# Shaping a minibinder for a moth fatty-acid binding protein

The starting design is a 90-residue helical minibinder that rests its first and third helices against the target, a cytosolic fatty-acid binding proteins domain-containing protein from Gelechioidea.

Target sequence: MSYLGKEYHLESQENFEAFLDTFGPDAPEAFKKAMLNQKAFLKLVKNGDSYTLYTNSVDNTTKELTFKSGVEFDEQLRGNACKTTITVDGNVVTQVQKFDNGVVMTIKREFTDNQLVATITMSQWDGVAKRIYKA

Starting binder: SNVDEKELQKVMSGVMDIYDIWQAGLLRFLSEDSLEFYIRLAEELMERLREMIEMEGGKGELAEYMREFVELAQALKEKFEEELERKRSQ

Binder helix 1 runs from the target's D59 and N60, past F31 and R78, to the loop holding D26, A27 and P28. Binder helix 3 lies along the target helix bearing A30, F31, K33, A34 and N37, and also reaches V58 and K39.

All structures and binding effects here come from computation, and none has been measured. Each round mutates the binder and compares the result with the reference, the best design up to that point.

## Around the target's R78, K33 and F31

Does Q23->N, on helix 1, leave the binder's affinity unchanged? No, predicted affinity rises sharply. Q23 only grazes the target's R78 and N80, whereas N23 forms a hydrogen bond to the R78 backbone. Asparagine carries the same amide on a chain one carbon shorter, which seems to place it at the right distance with less flexibility to give up. This design becomes the reference.

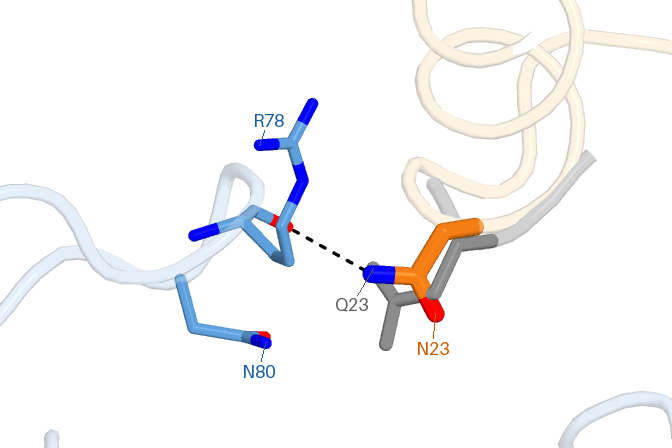
Q23->N beside target R78 and N80, with the old side chain gray, the new one orange and target residues blue. Throughout, dashed lines are the polar contacts of just the one model drawn; the text counts only contacts that most of the models share.

If E68->S were adopted on helix 3, would it be worth keeping? No, predicted binding declines steeply. E68 lies against the target's K33 and N37 and hydrogen-bonds to N37. S68 touches K33 and A34 but loses N37, and binder Y65 slips off A34. Small gains elsewhere, such as binder F69 meeting target D59, do not compensate. Serine probably covers too little of this surface.

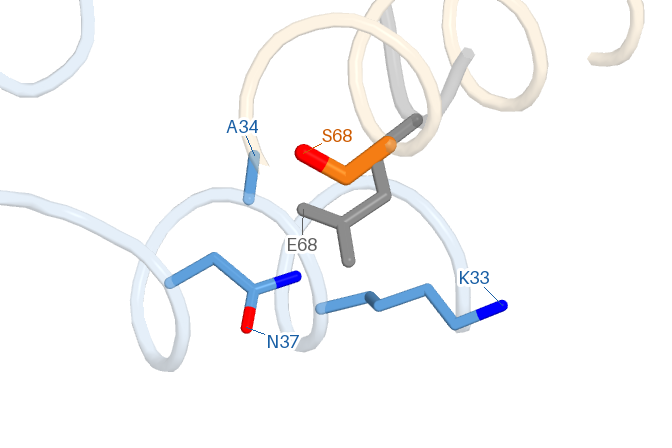
E68->S with target K33, A34 and N37.

Could M16->L, on helix 1, weaken the interaction? That is unlikely, as predicted binding stays similar. Both side chains nestle among the target's F31, V58, D59 and R78, and binder D20 picks up a contact with target G79. The site appears to accept either medium-sized hydrophobic residue. With no clear gain, the reference keeps M16.

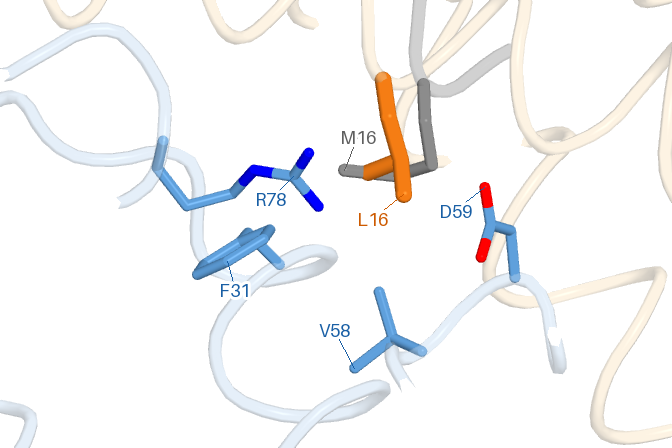
M16->L among target F31, V58, D59 and R78.

Does L72->D, on helix 3, favor or disfavor binding? It strongly disfavors it in the prediction. L72 sits against the target's P28 and F31, while the aspartate variant cannot be placed reliably on the target. A carboxylate would shed water here and find only nonpolar surface in return, which is a likely cause.

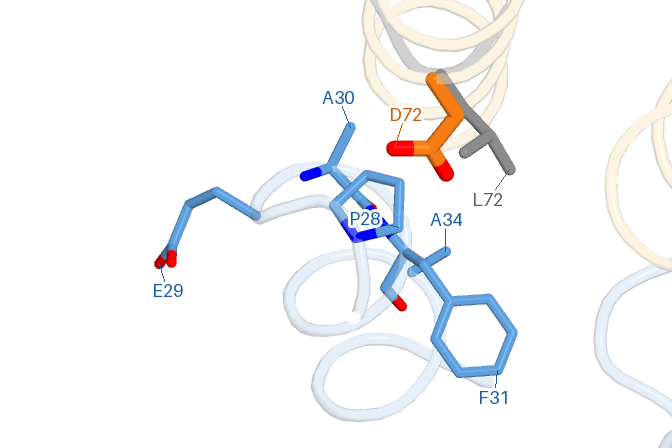
L72->D overlaid on the reference pose, with target P28, E29, A30, F31 and A34.

What happens if we go with N23->W? Predicted binding gets much weaker. The tryptophan finds the target's own F23, but the hydrogen bond to the R78 backbone disappears. A compact polar group that fits seems to be worth more here than a large ring, so N23 stays.

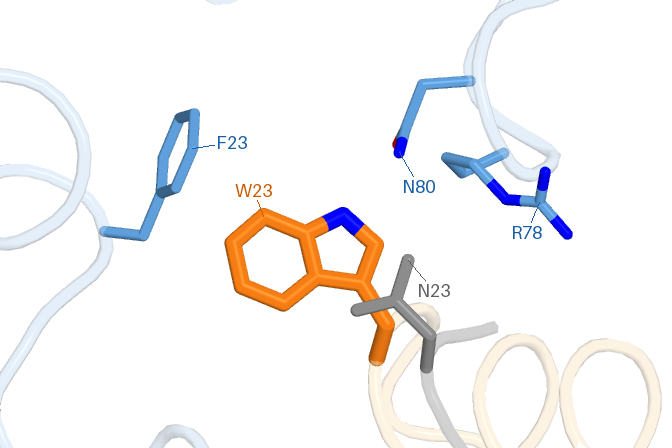
N23->W near target F23, R78 and N80.

## Helix 3 and the neighboring face of helix 1

Does Y65->L, on helix 3, leave affinity intact? No, predicted affinity drops heavily. Y65 spreads across the target's A34, N37 and Q38 and hydrogen-bonds to the V58 backbone. With leucine, no dependable bound arrangement emerges. Leucine has neither the flat ring nor the hydroxyl, and either loss could contribute.

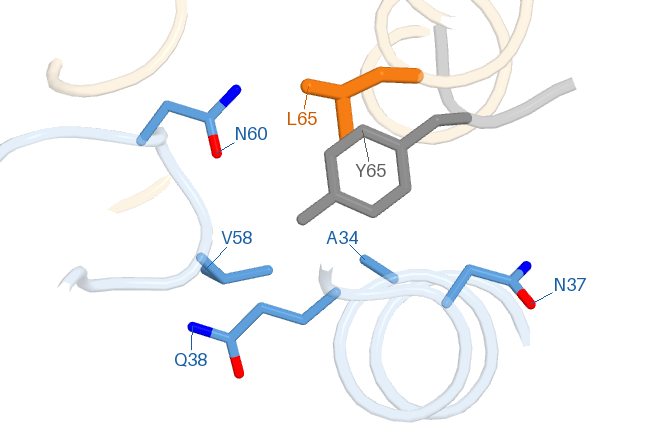
Y65->L with target A34, N37, Q38, V58 and N60.

Would E68->R be worth adopting? No, modelled binding declines by a wide margin. Arginine only brushes the target's A30, K33 and N37, giving up glutamate's close fit and hydrogen bond. It also brings a positive charge near K33, which may keep it from settling. Length alone does not appear to be enough.

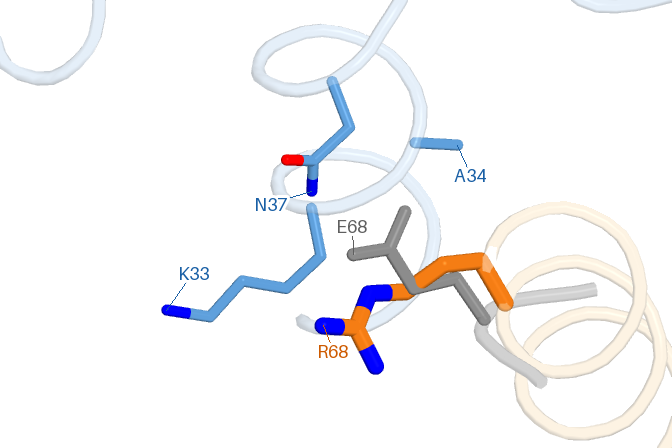
E68->R beside target K33, A34 and N37.

Could D20->A, E61->R and Y65->F together weaken the interaction? Yes, they are predicted to weaken it greatly. In the reference, binder D20 and E61 form salt bridges with the target's R78 and K39, and Y65 bonds to the V58 backbone. These mutations remove the groups responsible and put a positive charge near K39. The variant's placement is uncertain, and the loss cannot be divided among the mutations.

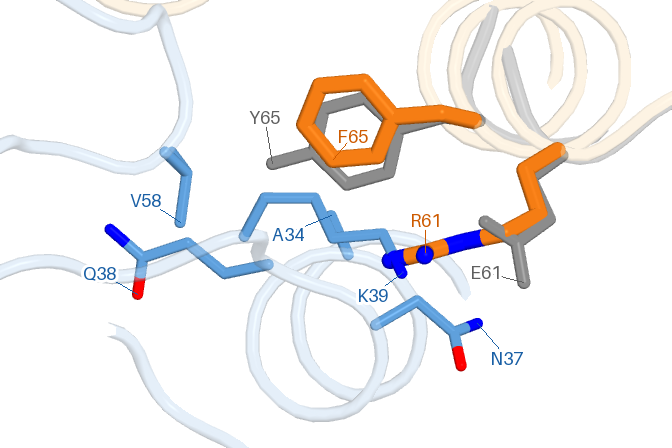
Y65->F and E61->R overlaid on the reference pose, with target A34, N37, Q38, K39 and V58.

Does combining Q9->M, S13->D and Y19->Q on helix 1 favor or disfavor binding? It is expected to disfavor it strongly. Q9 lies against the target's N60 and T61 and bonds to the N60 backbone, S13 bonds to D59, and Y19 rests on F31 and R78. The variant finds no convincing fit. Losing the amide at 9, facing D59 with another acid and removing the ring at 19 are all plausible costs, though none is isolated.

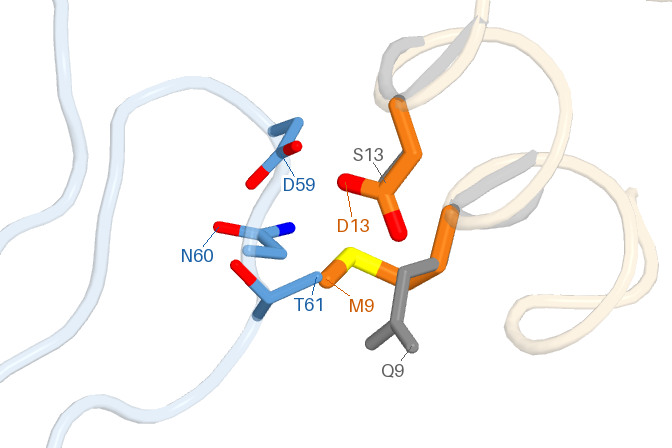
Q9->M and S13->D overlaid on the reference pose, with target D59, N60 and T61.

What happens with F69->Y, A75->K and K79->L on helix 3? Predicted binding gets far weaker. Binder F69 contacts the target's V58, while binder K79 leans on P28 and A75 just reaches it. The variant's contacts cannot be read with confidence. A hydroxyl near V58 or a long lysine crowding P28 could be unwelcome, but no single mutation can be blamed.

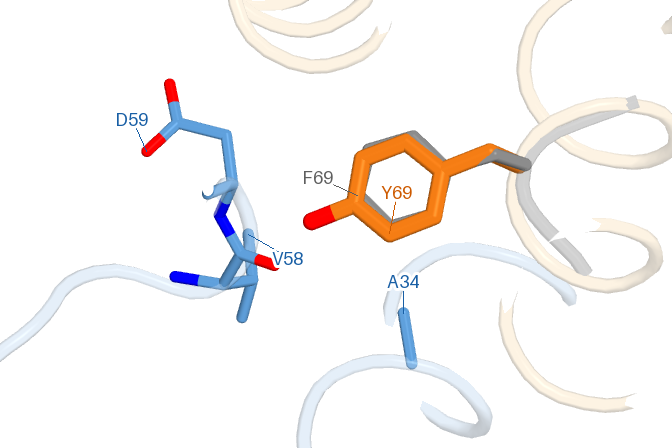
F69->Y overlaid on the reference pose, with target A34, V58 and D59.

Does Y65->F by itself leave affinity intact? No, predicted affinity drops, though less than with leucine. F65 still lies on the target's A34 and N37, but loses Q38 and the hydrogen bond to V58. The comparison suggests that the ring provides a useful seat and the hydroxyl adds to it.

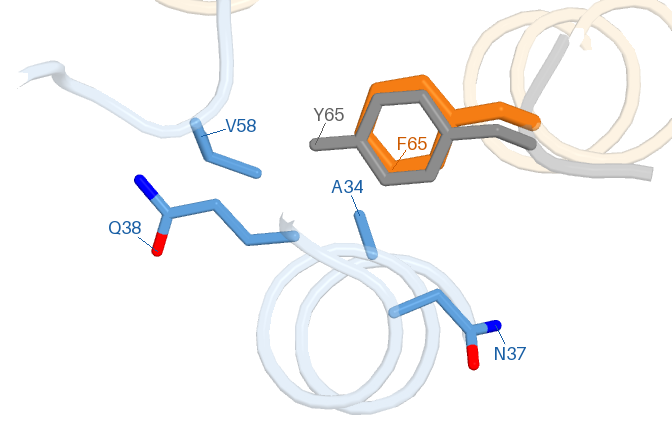
Y65->F with target A34, N37, Q38 and V58.

If F69->D were adopted, would it be worth keeping? No, computed binding falls sharply. The phenyl ring that covers the target's V58 is gone, and the binder has no well-defined position. Aspartate probably suffers from facing a nonpolar valine, with the acidic target D59 close by. The reference still carries only Q23->N.

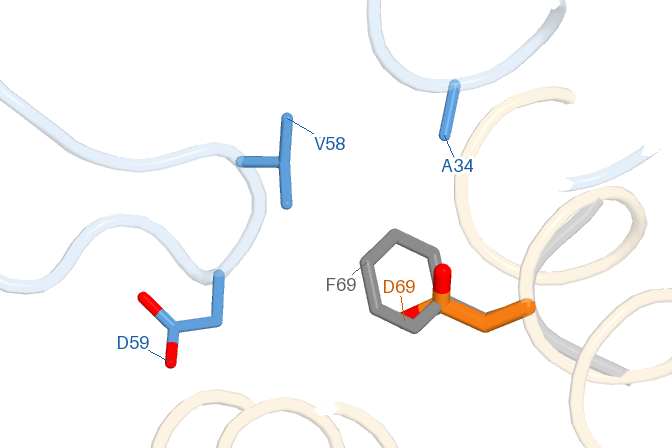
F69->D overlaid on the reference pose, with target A34, V58 and D59.

## Along helix 1

Could Y19->F weaken the interaction? That is unlikely, since it is predicted to strengthen it. Both rings rest on the target's F31 and R78, and binder E68 actually loses its contact and hydrogen bond with target N37, so the contacts do not explain the gain. Unlike Y65, Y19 shows no hydrogen bond to the target, and removing its hydroxyl may avoid burying an unpaired polar group. F19 joins N23 in the reference.

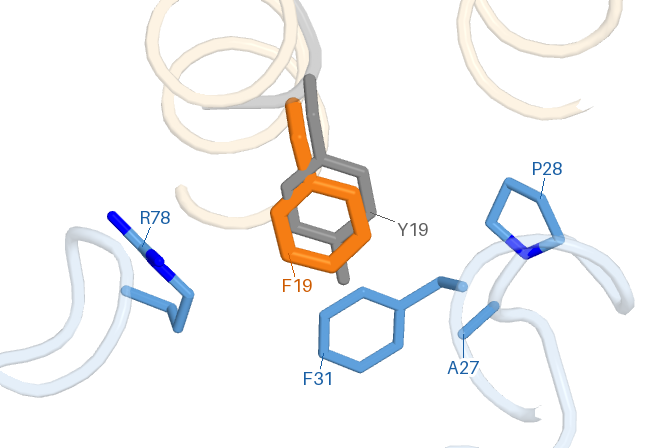
Y19->F with target A27, P28, F31 and R78.

Does M12->L favor or disfavor binding? The prediction is that it disfavors it. Either residue touches the target's D59, and binder E68 even regains its bond to N37, so the contacts offer no clear reason. Methionine's flexible, unbranched chain may simply fit better, although the same swap is tolerated at position 16.

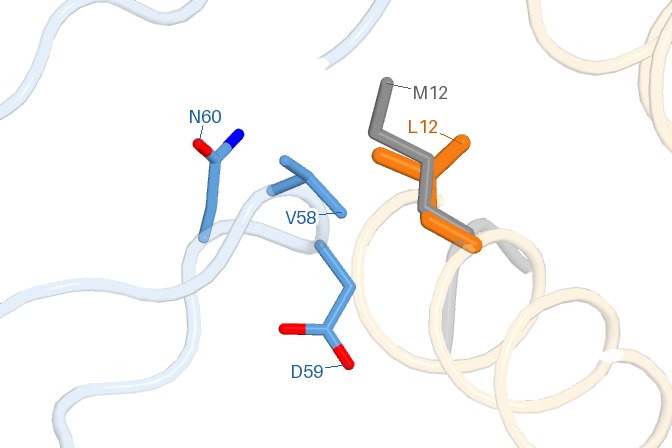
M12->L near target V58, D59 and N60.

What happens if we go with W22->V? Modelled binding gets much weaker. W22 spans the target's D26, A27 and P28, but valine reaches only D26. Binder E68 recovers its hold on N37 and binder E71 gains a salt bridge with K33, yet these do not offset the loss. The loop seems to need a broad surface against it.

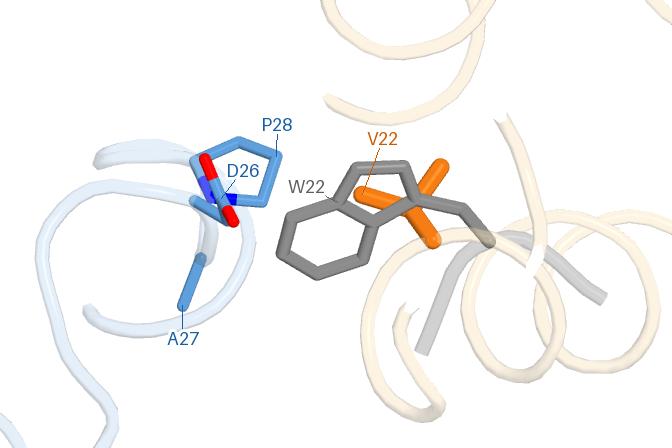
W22->V against target D26, A27 and P28.

Does W22->F leave affinity intact? No, predicted affinity drops, but less than with valine. F22 keeps the target's D26 and P28 and loses A27. Binder F19 picks up A27 and P28 and E68 bonds to N37, while binder K79 lets go of P28. The order of tryptophan, phenylalanine and valine suggests that ring area matters here.

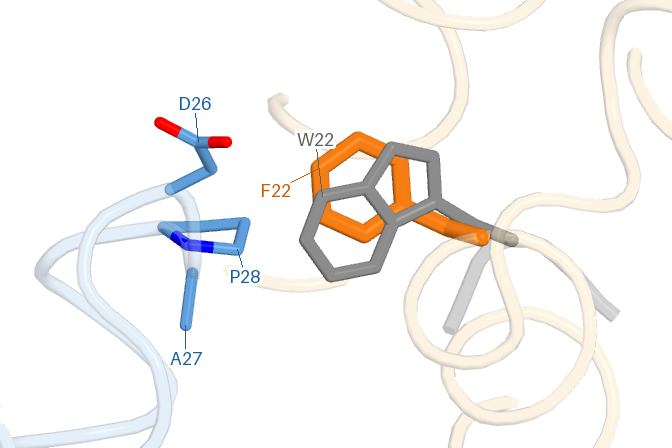
W22->F against target D26, A27 and P28.

Would M12->H, S13->Y and F19->I be worth adopting together? No, expected binding declines severely. M12 and S13 normally engage the target's D59, and F19 lies on F31 and R78. The variant settles into no trustworthy arrangement. Added bulk near D59 and the missing ring at 19 could both hurt, but their effects are not separated.

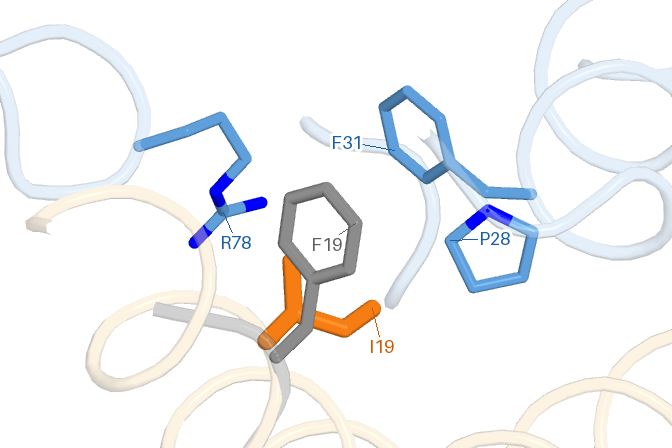
F19->I overlaid on the reference pose, with target P28, F31 and R78.

Could M16->K weaken the interaction? Yes, the prediction is far weaker, and the binder's placement becomes doubtful. The target's D59 might look like a partner for lysine, but M16 also touches F31, V58 and the positive R78. Since leucine is tolerated, the likely problem is a charge in a site that prefers hydrocarbon.

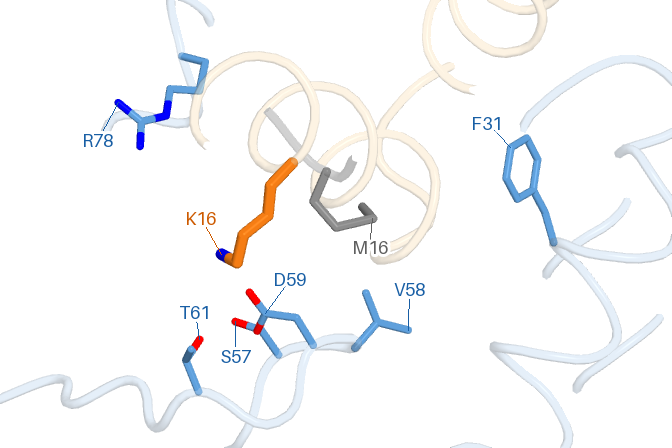
M16->K among target F31, S57, V58, D59, T61 and R78.

## The K33 patch and positions outside the interface

Does combining D17->K, L26->K and E68->Y favor or disfavor binding? It favors it in the prediction. Binder positions 17, on helix 1, and 26, in a loop, make no lasting target contact before or after. E68 touches only the target's K33 in this reference, whereas Y68 covers K33, A34 and N37. That wider coverage is a plausible explanation, but the lysines also change the binder's charge, so no mutation can take the credit alone. All three are kept.

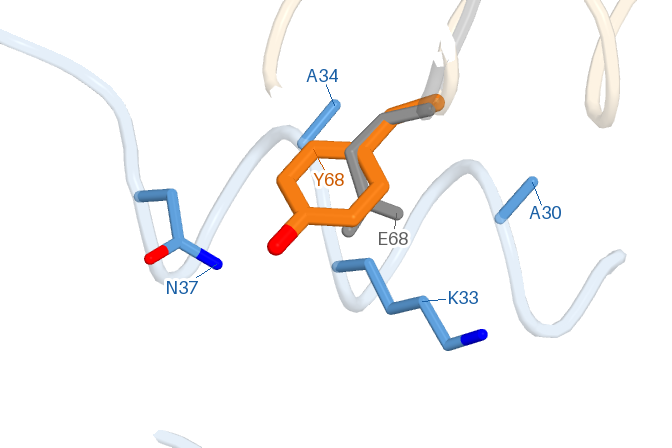
E68->Y with target A30, K33, A34 and N37.

## What this target wants

The best design overall carries D17->K, Y19->F, Q23->N, L26->K and E68->Y. It is predicted to bind far better than the start, with a confidently modelled interface.

Final binder: SNVDEKELQKVMSGVMKIFDIWNAGKLRFLSEDSLEFYIRLAEELMERLREMIEMEGGKGELAEYMRYFVELAQALKEKFEEELERKRSQ

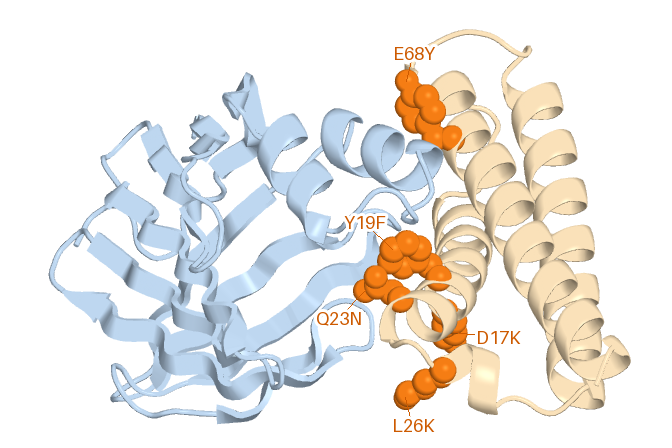
The final complex, with the target pale blue, the binder pale orange and side chains that differ from the start as orange spheres.

The predictions favor a nonpolar center over the target's P28, F31 and V58. On the binder, that means methionine or leucine at 16, phenylalanine at 19 and 69, and leucine at 72. Tryptophan at 22 best covers the loop from D26 to P28, and methionine is preferred to leucine at 12.

Around this center, they favor polar groups with definite partners: binder N23 for the target's R78 backbone and binder Y65 for the V58 backbone. Tyrosine at 68 appears to suit the K33 to N37 surface, though it is tested only alongside two lysines. Binder Q9, S13, D20 and E61 keep their bonds to target N60, D59, R78 and K39 and are sensible to retain, although their individual worth is unresolved.

The predictions argue against lysine at 16, aspartate at 69 or 72, smaller side chains at 22 or 65, tryptophan at 23, and serine or arginine at 68. They also suggest judging each hydroxyl by its surroundings: keep it at 65, where the target offers a partner, and leave it off at 19, where none is seen.